# Designing a minibinder against a bacterial polyketide cyclase

A tryptophan in a loop is the landmark of this site on the target, a bacterial polyketide cyclase. Phenylalanines and arginines share the site with it, and a helical minibinder of 66 residues is modelled against them. All structures and outcomes here are computed rather than measured, with each effect drawn from a comparison of predicted interfaces.

Target sequence: MTITTEKSKEIVLAFYERYNARDVEGAVSYLGETYMQHNPWVTDGPEGFRRFVTFLRDNFPDGRNEVKRVIAEHDIVCLHVHSRRVPGETGRAIMDVFRVDERGKIVEHWDVIQAIPDNIYPPVNDNGYF

Starting binder: GETLPEAQQRAASLIKQIGADDDDVMKIVFKHAFKLIDTSDIAEQAKIFSEMADDLAELKKEKEAQ

The two are predicted to dock like this:
Amino acid sequence: MTITTEKSKEIVLAFYERYNARDVEGAVSYLGETYMQHNPWVTDGPEGFRRFVTFLRDNFPDGRNEVKRVIAEHDIVCLHVHSRRVPGETGRAIMDVFRVDERGKIVEHWDVIQAIPDNIYPPVNDNGYF
Amino acid sequence: GETLPEAQQRAASLIKQIGADDDDVMKIVFKHAFKLIDTSDIAEQAKIFSEMADDLAELKKEKEAQ
């Protein structure tokens, strides 16, 4: 049975809320046993993710990943995110992409991360990154 | 100094030797990965990977002494 767009979006946003709150076990509970990770710095599975979020909690407790846009189609959900590790930093633009299986578990993750240049060169428009 | 590919390979080798499922290994990896995300300067990247490899080498020594 194929998961609906609305359901996959609901699941990923609920997961992301736990992740942003640094609720480690709450976030991990959304993951399937086969959580295939495409970020080269995080190992596969719920344990790899647990280590990562634990590190964020311990080292960047006030960090926040602000969701700017959500795009979803069937089992794929893409979040456009302004990520800051500490309050006040310029931060990073992130596309976080998740796949949800037919049982409603998150089983695959990709990301694209761009550091937002603060003073490398001035922008030629006034629109910012978001 | 150590070139970027040399530092990357040294770090990768140490991760394989100790095991990527080791909590102490992953703390070292995350510490340096967050710095790497913030820079595209190849010289700075080489320095960061070299420091990662140094930290991992020290961790390996500590584990072997136990």

The binder's second helix supplies most of the starting interface. Its V29, A33 and L36, joined by F49 from the third helix, gather around the target's tryptophan, W41. Binder F30 and F34 meet target F52 and F55. Binder D23 forms a salt bridge with target R51, and binder D38 pairs with target R85 and R92. Each variant is made from the baseline, the best design so far, and compared with it.

## V29M+L36M

Q: Indicate whether V29M+L36M is predicted to raise, lower or preserve binding.

A: It lowers predicted binding. Both binder residues sit in the second helix and rest against target W41. Flexible methionines may fit that ring less well than branched side chains do, but the variant cannot be placed reliably on the target, and neither substitution can be singled out. The baseline stays.

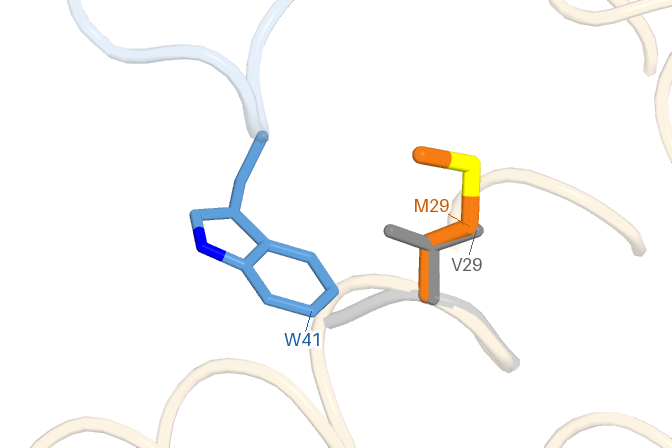
V29M beside target W41, with the old side chain in gray, the new one in orange and the target in blue. Dashes in these pictures mark polar contacts in a single prediction; only those that persist from model to model count as bonds in the text.

## D23F

Q: Where is the D23F variant predicted to land relative to the baseline?

A: Below it. Binder D23, early in the second helix, pairs its negative charge with target R51. Phenylalanine cannot make that salt bridge, which plausibly explains the decline, although no dependable model shows where the ring goes. D23 is kept.

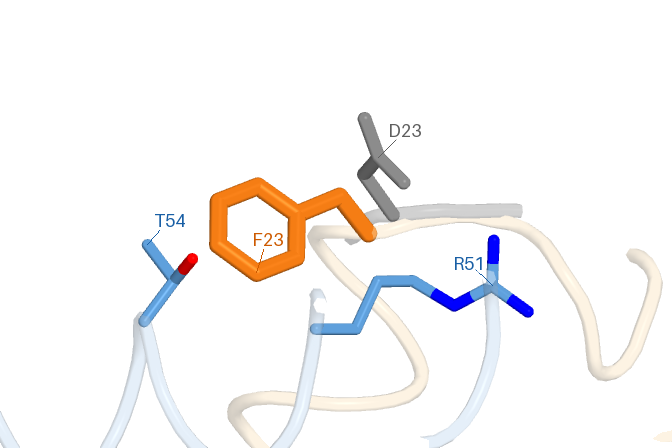
D23F with target R51 and T54.

## F30L+A33R

Q: Is F30L+A33R expected to enhance or reduce affinity?

A: It is expected to reduce it greatly. In the baseline, binder F30 lies against target R51, F52 and F55, and binder A33 against target W41. Leucine gives up an aromatic face, while arginine brings charge to a largely nonpolar contact. Either could be responsible, and the variant's position on the target is uncertain. Both are dropped.

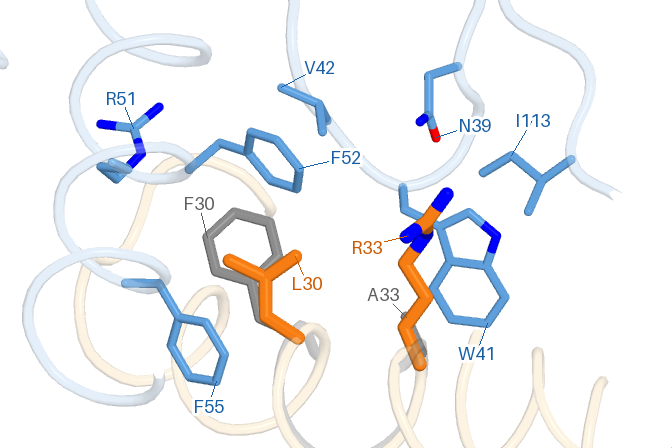
F30L+A33R among target residues including W41, R51, F52 and F55.

## M26W

Q: Evaluate the effect of M26W on predicted affinity.

A: Predicted affinity decreases. Binder M26, in the second helix, leans on target R51. A rigid, bulky tryptophan may adapt to the arginine less readily than methionine does, though there is no trustworthy structure to check this against. M26 remains.

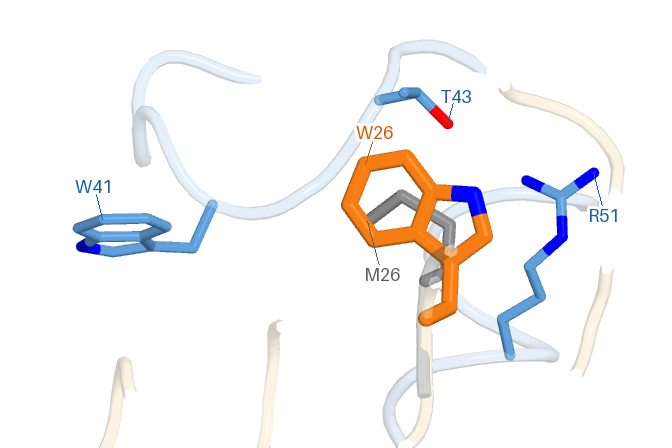
M26W with target W41, T43 and R51.

## A20V

Q: Is A20V predicted to raise, lower or preserve binding?

A: It roughly preserves predicted binding. Binder A20, in the loop before the second helix, only grazes target T43. The larger valine settles against that threonine, but the fuller contact brings no clear benefit, so the baseline keeps alanine.

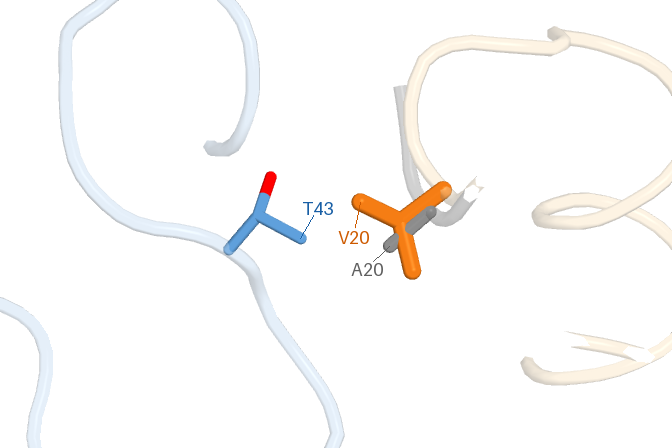
A20V next to target T43.

## V29F+D38I

Q: Where does the prediction place V29F+D38I relative to the baseline?

A: Far below it. Phenylalanine adds bulk where binder V29 meets target W41, and isoleucine removes the carboxylate that links binder D38 to target R85 and R92. Crowding, lost charge pairing or both could be at work, but no reliable bound arrangement emerges. Neither substitution is adopted.

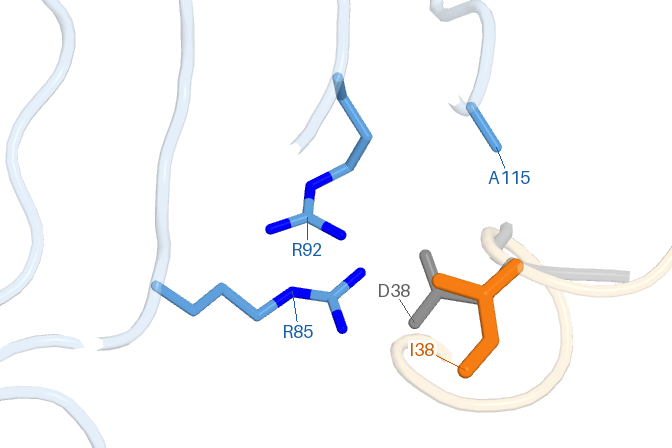
D38I laid onto the earlier design's pose, with target R85, R92 and A115.

## I37V

Q: Is I37V expected to be affinity-enhancing or affinity-reducing?

A: It is expected to be neither. Binder I37, late in the second helix, rests against target R92 and I113. Valine, one carbon smaller, reaches the same partners, which suggests that the extra carbon contributes little. The baseline is unchanged.

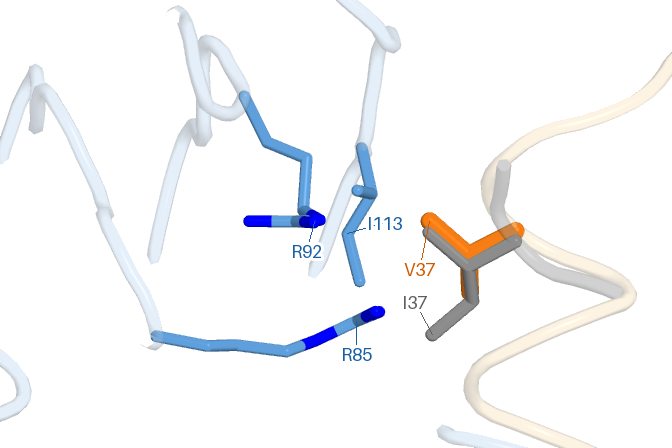
I37V with target R85, R92 and I113.

## M26R+I37V

Q: Evaluate the effect of M26R+I37V on computed affinity.

A: Computed affinity decreases. Because I37V alone makes little difference, M26R is the likelier cause. It puts a positive charge where binder M26 touches the positive target R51, so repulsion is a reasonable inference, although the modelled complex is too uncertain to show it. The pair is discarded.

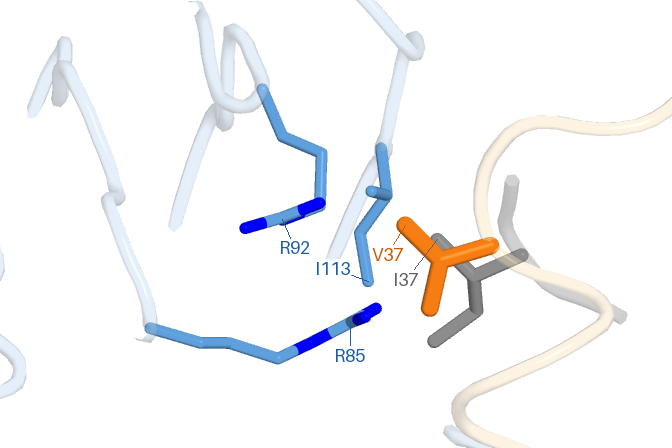
I37V from this variant, overlaid on the earlier design's pose near target R85, R92 and I113.

## A33W

Q: Indicate whether A33W is predicted to raise, lower or preserve binding.

A: It raises predicted binding. From the middle of the binder's second helix, alanine reaches only target W41. Tryptophan keeps that partner and extends to target N39, V42 and F52. Its broad ring appears to fill space between the target's loop and helix that a methyl group leaves empty. A33W joins the baseline.

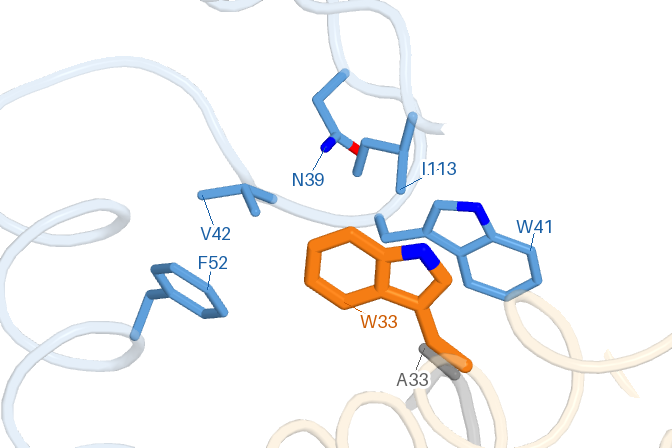
A33W with target N39, W41, V42, F52 and I113.

## K27H+D38N

Q: Where is K27H+D38N predicted to land relative to the baseline, which now carries W33?

A: Far below it. In the binder's second helix, H27 sits against target F55, which lysine only brushed. Binder N38, however, merely skims target R85, R92 and A115. The aspartate's salt bridges are gone, as is the backbone hydrogen bond from binder F34 to target R85. Lost charge is a plausible cause, though this variant does not separate the substitutions. Neither is kept.

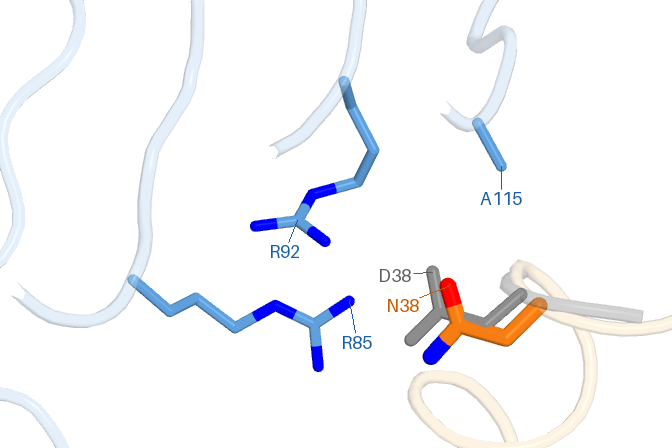
D38N with target R85, R92 and A115.

## D21N

Q: Is D21N expected to enhance or reduce affinity?

A: It is expected to do neither. Binder D21, a loop residue, makes a backbone hydrogen bond to target R51, and asparagine retains it. A bond through the backbone presumably has little need of side-chain charge. D21 stays.

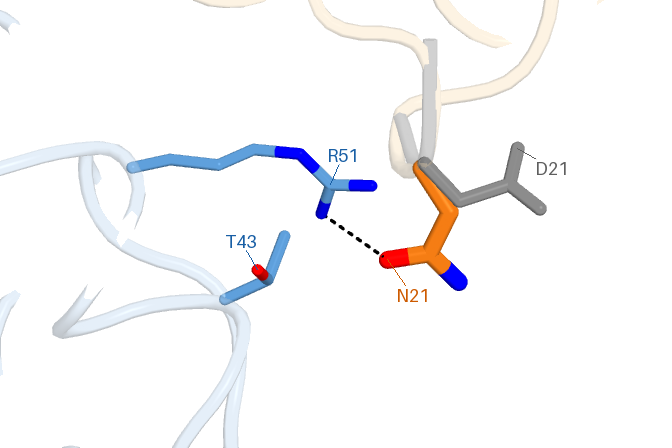
D21N near target T43 and R51.

## D38Q

Q: Evaluate the effect of D38Q on predicted affinity.

A: Predicted affinity decreases sharply. Neutral glutamine trades the salt bridges of binder D38 for glancing contact with target R85, R92 and A115, and binder W33 loses touch with target V42. This lone substitution strengthens the inference that the binder needs negative charge near these arginines. The baseline stands.

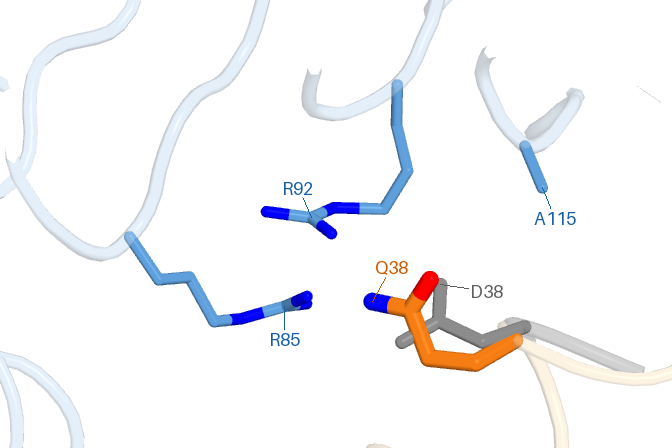
D38Q beside target R85, R92 and A115.

## P5E+I37E

Q: Is P5E+I37E predicted to raise, lower or preserve binding?

A: It raises predicted binding. Binder position 5, in the first helix, has no lasting contact with the target as either proline or glutamate. At binder position 37, packing against target R92 and I113 gives way to a salt bridge with target R85. That arginine loses its salt bridge to binder D38 and its backbone hydrogen bond with binder F34.

The new pairing may suit the arginine better, but an indirect contribution from P5E cannot be excluded. Both substitutions enter the baseline.

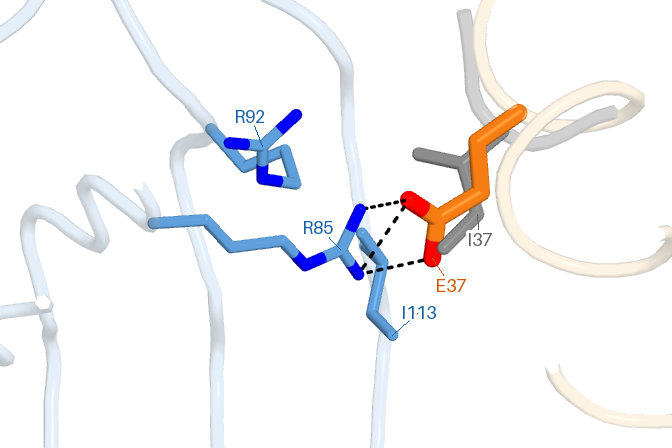
I37E with target R85, R92 and I113.

## L36I

Q: Where is L36I predicted to land relative to the baseline, now carrying E5, W33 and E37?

A: Below it. Both isomers at binder position 36 lie against target W41. The variant even adds packing between binder E37 and target I113, and between binder M52 and target W41, so the contacts do not explain the decline. L36 is retained.

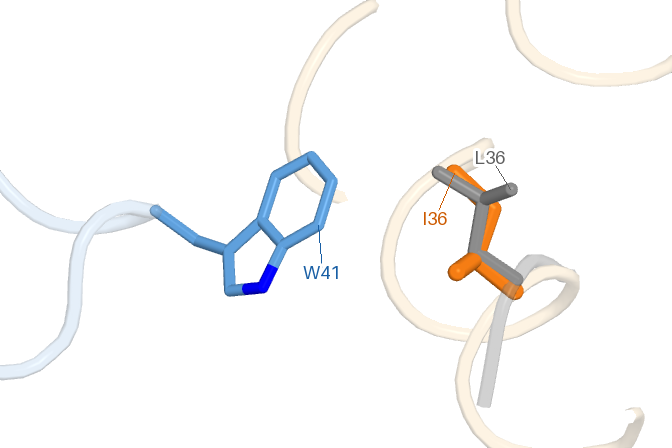
L36I beside target W41.

## D21E+K27S

Q: Is D21E+K27S expected to be affinity-enhancing or affinity-reducing?

A: It is expected to be reducing. Binder E21 keeps the backbone hydrogen bond to target R51 and adds both packing and a salt bridge there. Binder S27 meets target F55 more fully than lysine does. These apparent gains leave the result unexplained, and neither substitution can be blamed individually. Both are set aside.

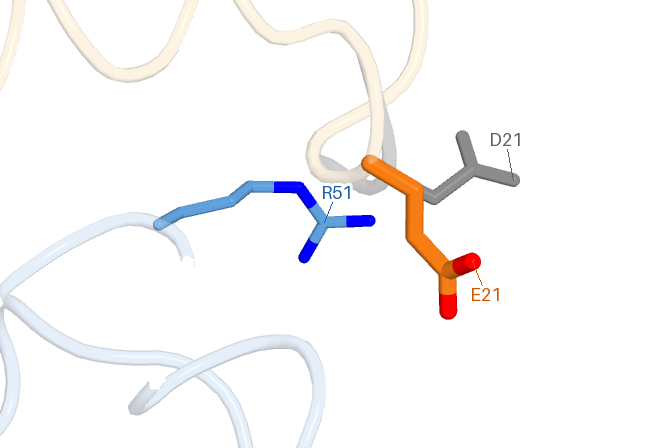
D21E with target R51.

## M52Q

Q: Evaluate the effect of M52Q on modelled affinity.

A: Modelled affinity decreases greatly. Binder M52, in the third helix, only just reaches target W41, and glutamine makes no consistent contact with the target. So small a change hardly accounts for so large a loss. The nonpolar methionine may instead support the binder's own helix packing behind the interface. M52 stays.

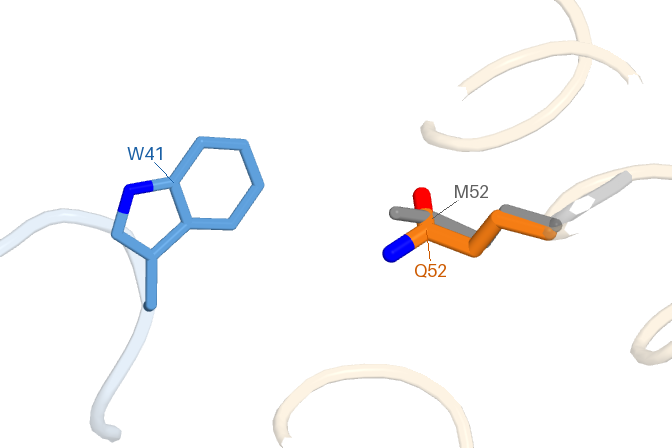
M52Q near target W41.

## V29I+D38E

Q: Indicate whether V29I+D38E is predicted to raise, lower or preserve binding.

A: It raises predicted binding. In this baseline, binder V29 only grazes target W41, whereas the longer isoleucine nestles against it. Binder D38 by now just brushes target R92 and A115, and glutamate keeps its charge without holding any steady contact. Elsewhere, binder D21 exchanges its backbone hydrogen bond to target R51 for a salt bridge.

A closer fit to the tryptophan is a plausible explanation, but neither substitution is tested alone. Both are carried forward.

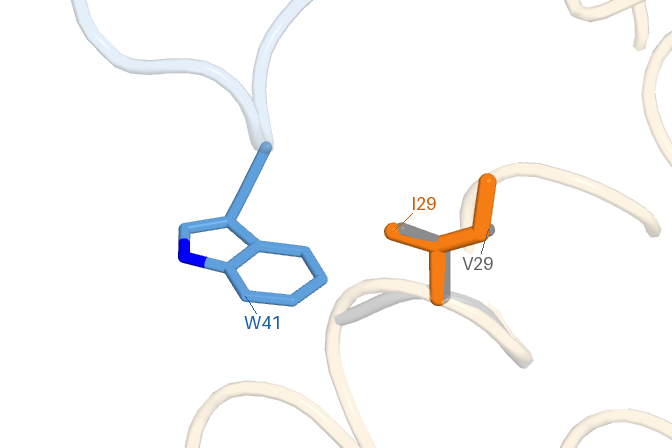
V29I next to target W41.

## The resulting design

The best design overall carries P5E+V29I+A33W+I37E+D38E. It is predicted to be far better than the starting binder, and its interface is modelled with confidence.

Final binder: GETLEEAQQRAASLIKQIGADDDDVMKIIFKHWFKLEETSDIAEQAKIFSEMADDLAELKKEKEAQ

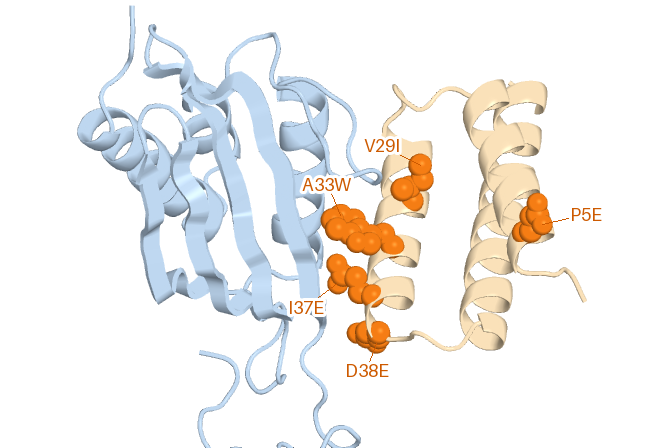
The whole final complex, with the target in pale blue, the binder in pale orange and the side chains that differ from the start as orange spheres.

## What this target wants from a binder

The predictions favor nonpolar side chains around target W41, supplied by binder I29, W33, L36 and F49. Tryptophan at position 33 is the one improvement traced to a single substitution, and it also reaches target N39 and F52. Leucine is preferred to isoleucine at binder position 36, and methionine strongly to glutamine at 52. Valine or isoleucine suits position 29, while methionine and phenylalanine there appear only in pairs that fare worse.

Binder F30 and F34 cover the target's aromatic patch at F52 and F55, with F34 extending to target L56, F60 and R85. Both rings persist in the best model, although neither is probed alone.

Facing the target's arginines, the predictions favor acids: binder D21 and D23 at target R51, and binder E37 at target R85 and R92. An acid also looks safest at binder position 38, though all the neutral replacements there are tested before E37 is present.

The models argue against phenylalanine at binder position 23, tryptophan or probably arginine at 26, and the F30L+A33R pair. They also caution against judging a design by added contacts alone, since a variant can touch more of the target and still be predicted to bind less well.